# Fitting a helical minibinder to a TOBE domain

A protein surface that mixes exposed hydrophobic side chains with arginines and open backbone groups poses an awkward chemical problem. A binder has to cover the greasy parts while giving the polar groups partners good enough to replace water. The site in this run, on a TOBE domain-containing protein from Cyanophyceae, was such a surface, built from strands and their neighboring loops. Everything said here about binding, structures and outcomes alike, comes from computational prediction rather than measurement.

The target sequence, which may be one domain of the protein: MNLLTLRCEQQAALFAHLRLPLPKAMGDPREVVLGIRPEHLCLLEKEDAQGVRGTVDLVENLGMSRLLRIKVEGYDLRLRMLLPADQPWSGEAVIFGVPRDRLHWFDSQTQVRWG

The starting design, a minibinder of 63 residues: GPRTAALVAELVRRAEQDPGFDMAETFDEFYERAPPDEPPEEEDLQALFAGLMRAQRAHEAAQ

The binder met the target with its second and third helices. On helix 2, M23, F27 and Y31 gathered around the target's M1 and L3, while D28 reached the target's R80. On helix 3, L45, Q46 and F49 surrounded the target's F106, with E42 and R57 making hydrogen bonds on either side.

In each round, a script made one or two substitutions in the working design, meaning the best design up to that point.

## The target's N-terminus and the F106 strand

Round 1 tried D28Q. The binder's aspartate had formed a salt bridge with target R80 and a hydrogen bond to the backbone of target M1. The substitution was expected to reduce affinity sharply and was dropped. Glutamine still hydrogen-bonded to R80, but the bond to M1 was gone. A longer, neutral amide was probably a poor replacement for a compact carboxylate that could satisfy both partners.

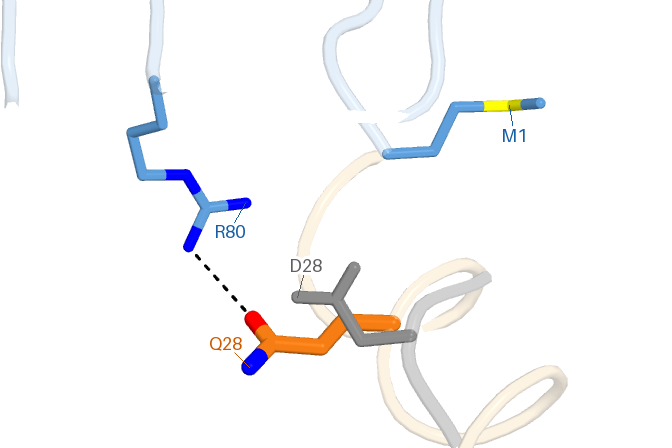
D28Q beside target M1 and R80, with the old side chain in gray, the new one in orange and target residues in blue. Only one of the repeated predictions is pictured each time, with dashes for its possible hydrogen bonds; a bond that most other predictions lack is treated as absent in the text.

Round 2 combined E42Y and Q46Y on helix 3. E42 had hydrogen-bonded to target H104, while Q46 had bonded to the backbone of target W105 and rested against F106. A large reduction in affinity was expected. The variant could not be placed reliably on the target, so its contacts were unknown. Two bulky rings may have been hard to fit where flexible polar groups had been, but neither could be blamed alone.

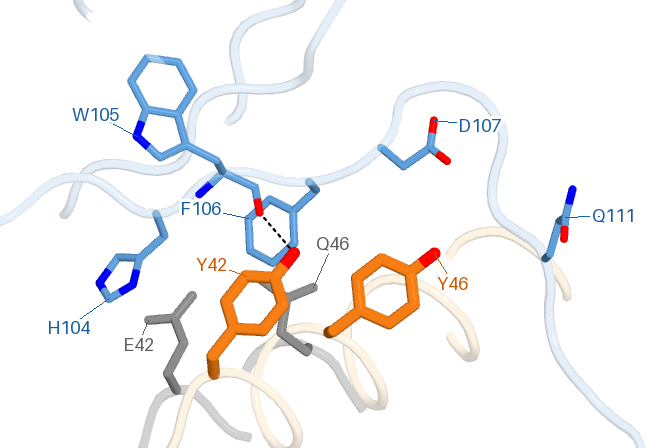
E42Y and Q46Y with target H104, W105, F106, D107 and Q111.

In round 3, D28E added one methylene to the binder acid that linked target M1 and R80. This was expected to reduce affinity, though less than glutamine had. The glutamate only grazed those residues. Keeping the charge apparently softened the loss, but the extra length seemed to put the carboxylate out of position.

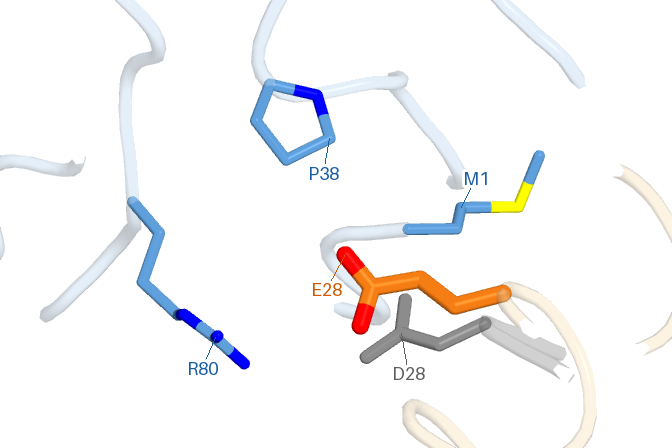
D28E with target M1, P38 and R80.

Round 4 paired A24S with F49L. The binder's A24 had made only glancing contact with target M1 and L3, whereas F49 had lain against target V33 and F106. Together the substitutions were expected to reduce affinity greatly, and no dependable binding arrangement emerged. Losing a broad aromatic face from the hydrophobic patch was a plausible cause, although the serine's share was not separated out.

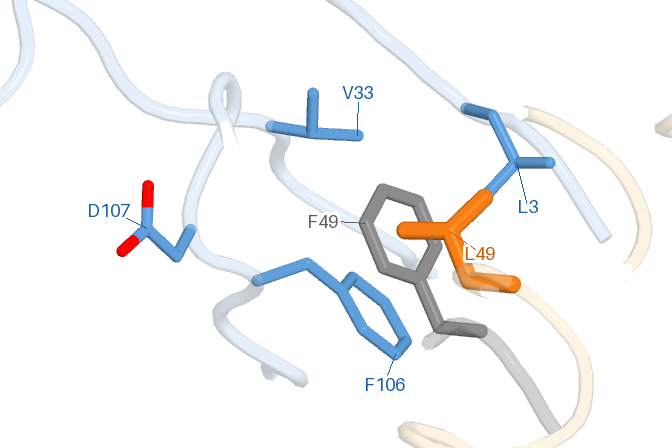
F49L with target L3, V33, F106 and D107.

Round 5 made D28N and E42H, replacing the binder acid that held target M1 and R80 and the one that bonded to target H104. Affinity was expected to fall steeply. Asparagine kept the hydrogen bond to the M1 backbone but made no salt bridge, and histidine found no stable partner. Since asparagine is nearly the shape of aspartate, the result was consistent with a need for charge at position 28, though the lost H104 bond could also have mattered.

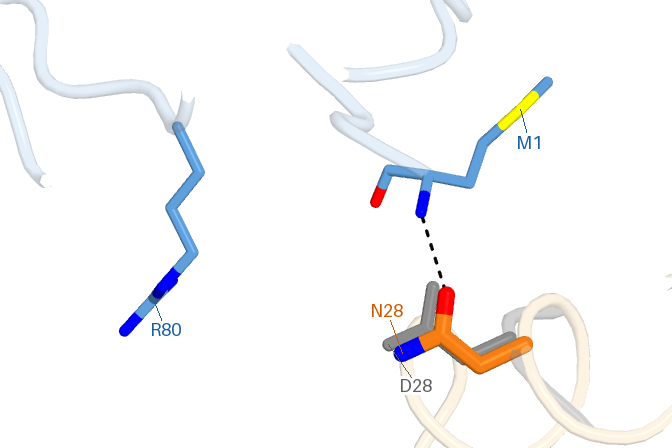
D28N with target M1 and R80.

Round 6 brought E42A and L45F. Both binder residues had touched target H104, the glutamate through a hydrogen bond and the leucine by nestling against it and F106. The pair was expected to reduce affinity substantially, leaving the starting sequence as the working design. Alanine made no lasting contact, while phenylalanine kept the leucine's partners and also reached target M1. The added hydrophobic contact may have failed to repay the lost hydrogen bond, or the ring may have crowded the site.

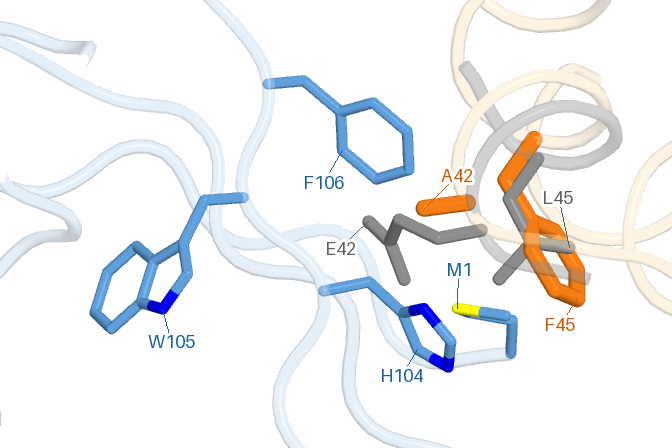
E42A and L45F with target M1, H104, W105 and F106.

## Around the rim of the hydrophobic patch

Round 7 introduced M23K and Y31F on helix 2. The methionine had leaned on target L3, and the tyrosine on target M1 and R37. This combination was expected to enhance affinity, and both substitutions entered the working design. F31 kept the same partners, suggesting that the tyrosine hydroxyl was dispensable. K23 hardly reached L3, however, and the binder's R57 lost its hydrogen bond to the backbone of target S108. The contacts did not explain the gain, and neither substitution was tested alone.

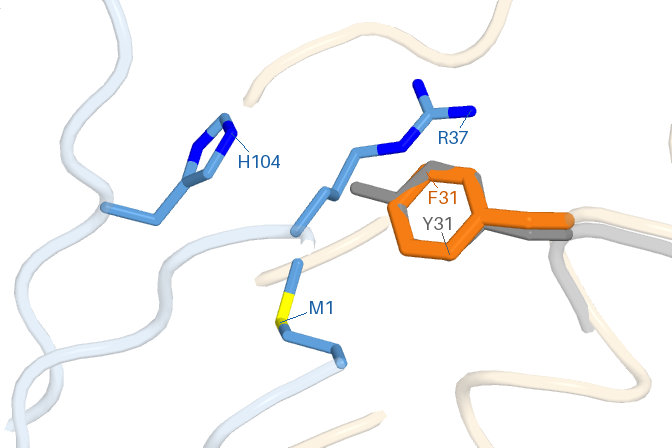
Y31F with target M1, R37 and H104.

Round 8 tested D28W, putting a large aromatic side chain where the binder's aspartate engaged target M1 and R80. The change was expected to reduce affinity. Tryptophan gave up those polar bonds and settled against target P38 and L67 instead. This new hydrophobic contact may have offered partial compensation, of a kind that glutamine had not provided.

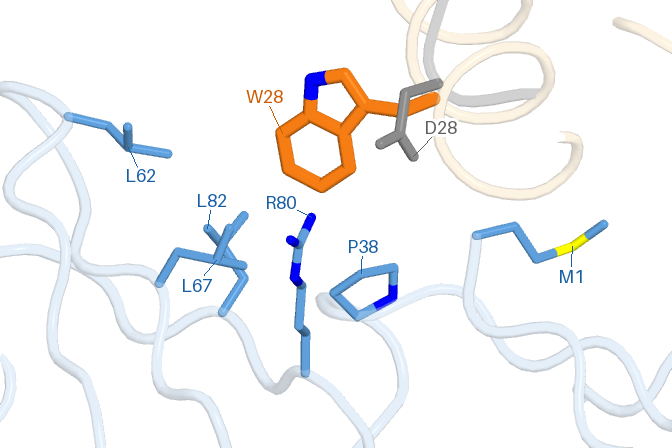
D28W with target M1, P38, L62, L67, R80 and L82.

In round 9, E42K reversed the charge of the binder residue that hydrogen-bonded to target H104. Reduced affinity was expected. The lysine left H104 and merely brushed target W114 and G115. As the only substitution made alone at position 42, it gave the clearest indication that the glutamate's hydrogen bond was useful.

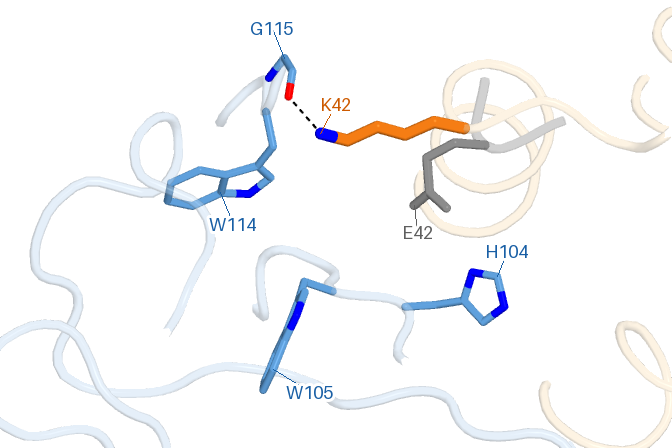
E42K with target H104, W105, W114 and G115.

Round 10 combined K23L and M53N at two lightly engaged binder positions, K23 at the fringe of target L3 and M53 near target S108 and T110. The pair was expected to reduce affinity. Leucine made no more of L3 than lysine had, but N53 hydrogen-bonded to the S108 backbone, and the binder's R57 recovered its own bond there. These contacts did not account for the loss. One possibility was that bonds to an exposed loop earned little, because water could already supply them.

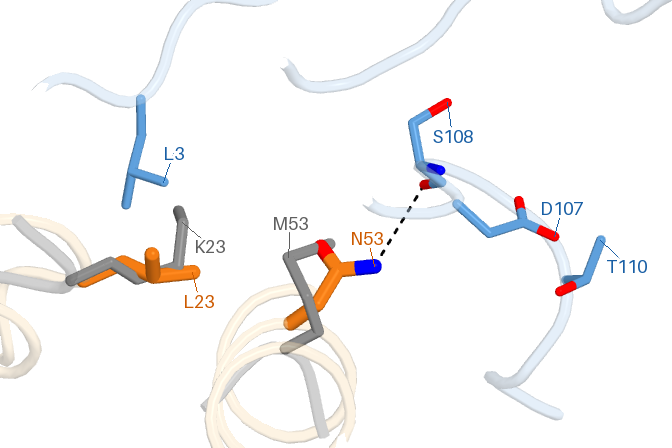
K23L and M53N with target L3, D107, S108 and T110.

Round 11 joined L45F with Q46R. The binder's L45 had sat against target H104 and F106, and Q46 had combined contact with F106 and a hydrogen bond to the W105 backbone. Affinity was expected to drop markedly. F45 retained the leucine's partners, while R46 lost the backbone bond and scarcely met F106. That loss offered a likely reason, but both variants containing L45F had fared very poorly, so excess bulk at position 45 remained a suspect too.

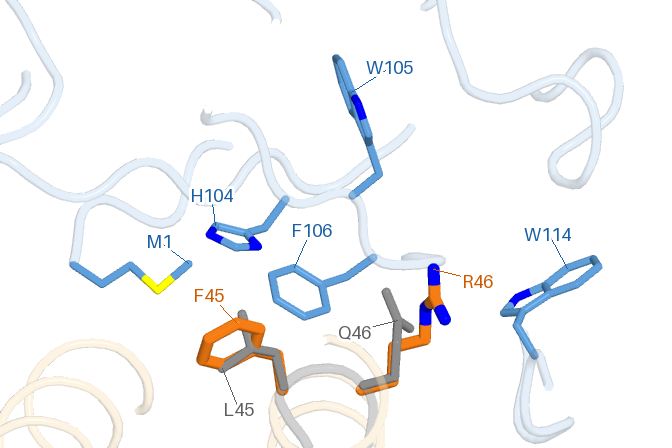
L45F and Q46R with target M1, H104, W105, F106 and W114.

## The L3 backbone and the neighboring side chains

Round 12 tried A24E on helix 2, where the small alanine had only skimmed target M1 and L3. The substitution was expected to enhance affinity, and it joined M23K and Y31F in the working design. Glutamate lay along target N2 and L3, hydrogen-bonded to the L3 backbone and formed a salt bridge with R80. It probably helped by repeating the chemistry of the binder's D28 about one helical turn away, with a carboxylate serving both a backbone group and the arginine.

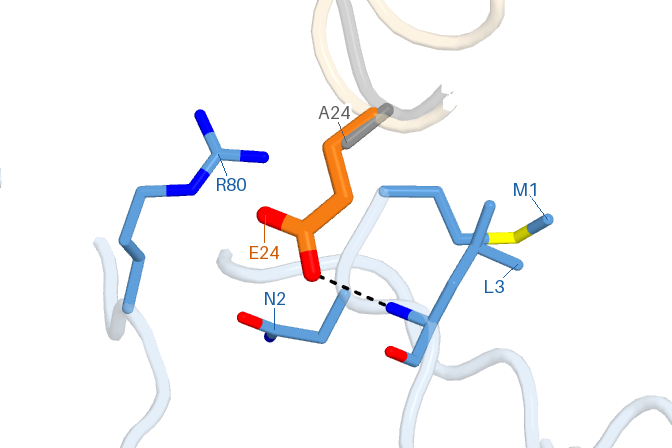
A24E with target M1, N2, L3 and R80.

Round 13 made E24S and Q46Y. These replaced the binder glutamate that engaged target N2, L3 and R80, and the glutamine that met target W105 and F106. A reduction in affinity was expected. S24 lost the salt bridge and bonded to the target's M1 backbone instead, in part through its own backbone. Y46 stayed against F106 but made no bond to W105. Each position had surrendered a polar interaction, and either could have contributed to the decline.

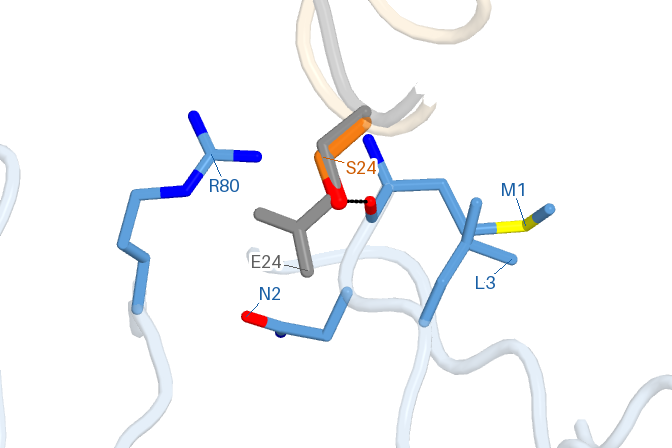
E24S with target M1, N2, L3 and R80.

Round 14 exchanged two binder aromatics through F31L and F49S. F31 had covered target M1 and R37, and F49 had covered target V33 and F106. This was expected to reduce affinity severely, and the prediction gave no trustworthy placement of the binder. Smaller side chains probably left too little hydrophobic surface to seat the helices. Both variants lacking F49 had ended this way, although each carried another substitution.

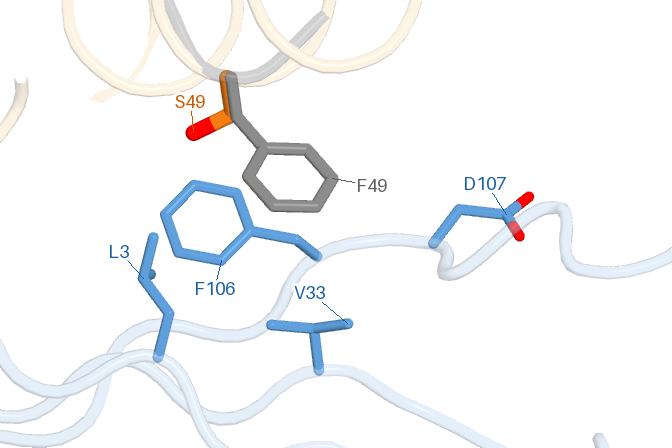
F49S with target L3, V33, F106 and D107, shown with the variant overlaid on the earlier design's pose.

In round 15, E24L put a branched hydrocarbon in place of the binder acid that lay along target N2 and L3 and paired with R80. A large loss of affinity was expected. Leucine kept contact with L3 alone, and its side chain could form neither the hydrogen bond nor the salt bridge. The glutamate's benefit therefore seemed to come mainly from its polar chemistry, with simple space filling worth much less.

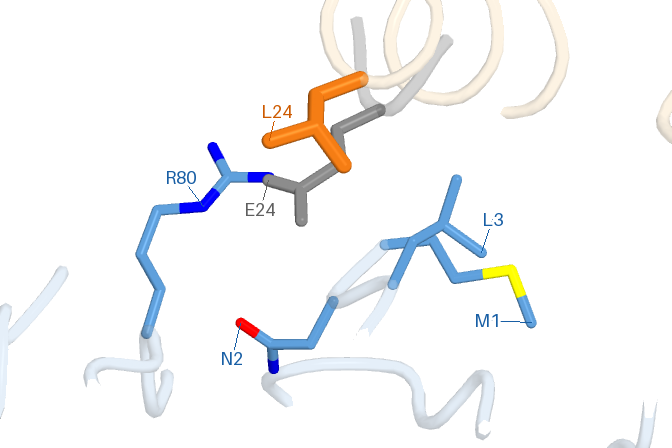
E24L with target M1, N2, L3 and R80.

Round 16 tested E24F, again replacing the binder's link to target N2, L3 and R80. It was expected to reduce affinity, though less than leucine had. The ring spread across target M1, N2, P38 and R80, the residue's backbone hydrogen-bonded to that of M1, and the binder's K23 and F49 gained contact with target L3. However, the salt bridge from position 24 was gone, and the binder's D28 lost its bridge to R80 as well. Broader packing apparently recovered only part of what the charge pairs had provided.

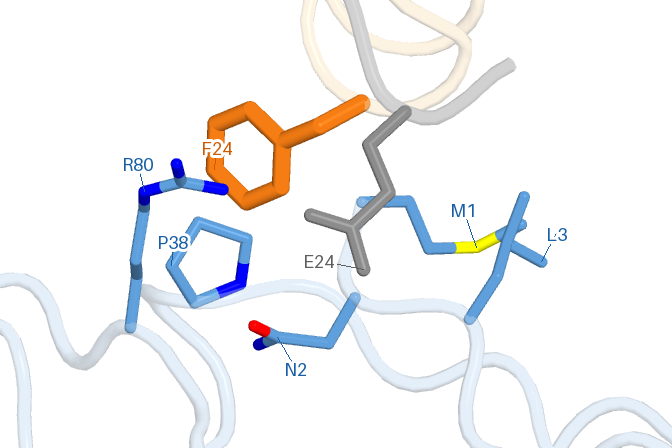
E24F with target M1, N2, L3, P38 and R80.

Round 17 made L45M on helix 3, where the leucine rested against target H104 and F106. Affinity was expected to stay about the same, and the working design kept leucine. Methionine touched the same residues, suggesting that this spot accepted a medium-sized hydrophobic side chain whether branched or not.

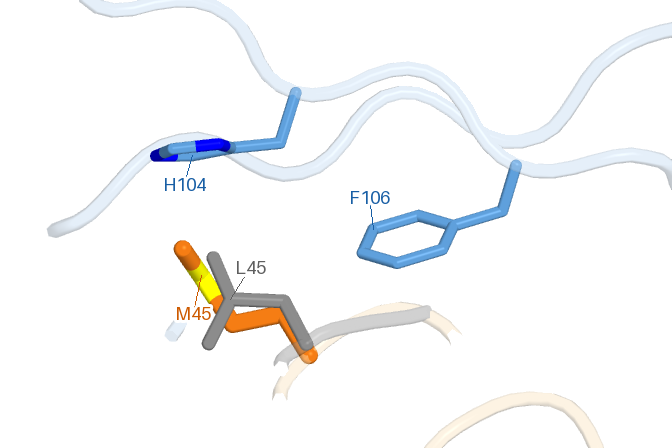
L45M with target H104 and F106.

## The whole interface

The best design overall was the one made in round 12, carrying M23K, A24E and Y31F. Together these substitutions were expected to enhance affinity greatly over the start, and the interface was predicted with confidence.

The final sequence: GPRTAALVAELVRRAEQDPGFDKEETFDEFFERAPPDEPPEEEDLQALFAGLMRAQRAHEAAQ

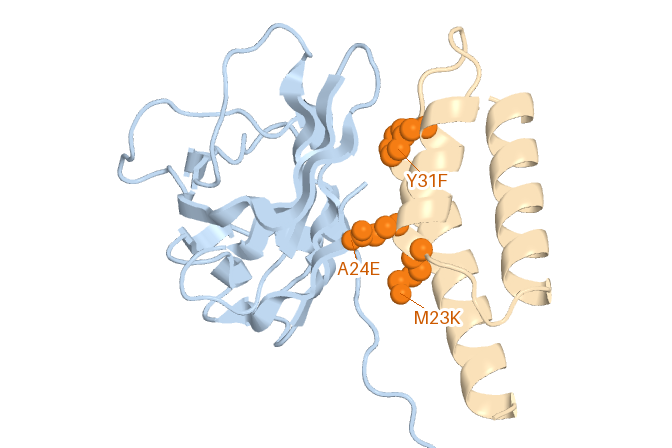
The final complex, with the target in pale blue, the binder in pale orange and the side chains changed by M23K, A24E and Y31F as orange spheres.

## What this target wanted from a binder

The predictions favored a hydrophobic center flanked by well-placed polar groups. On helix 2, that meant glutamate at binder position 24 and aspartate at 28, each pairing with target R80 and bonding to the target's N-terminal backbone. Length appeared to matter along with charge, since even glutamate was disfavored at 28. On helix 3, the preferred polar residues were E42, facing target H104, and Q46, reaching the backbone of target W105.

Between these groups, the binder's F27, F31, L45 and F49 covered target M1, L3, V33 and F106. The best models kept aromatic rings at 31 and 49, although those positions were only changed in pairs, and accepted leucine or methionine at 45. F27 was never varied. Nor was the binder's R57, which ended up against target Q109 and bonded to its backbone. Binder position 23, at the rim, tolerated lysine.

The predictions argued against neutral or hydrophobic replacements at binder positions 24 and 28, and against lysine at 42. With less certainty, because the evidence came from paired substitutions, they also disfavored phenylalanine at 45, tyrosine or arginine at 46, and smaller side chains at 49. Wherever a salt bridge to target R80 was traded for more hydrophobic contact, predicted affinity fell.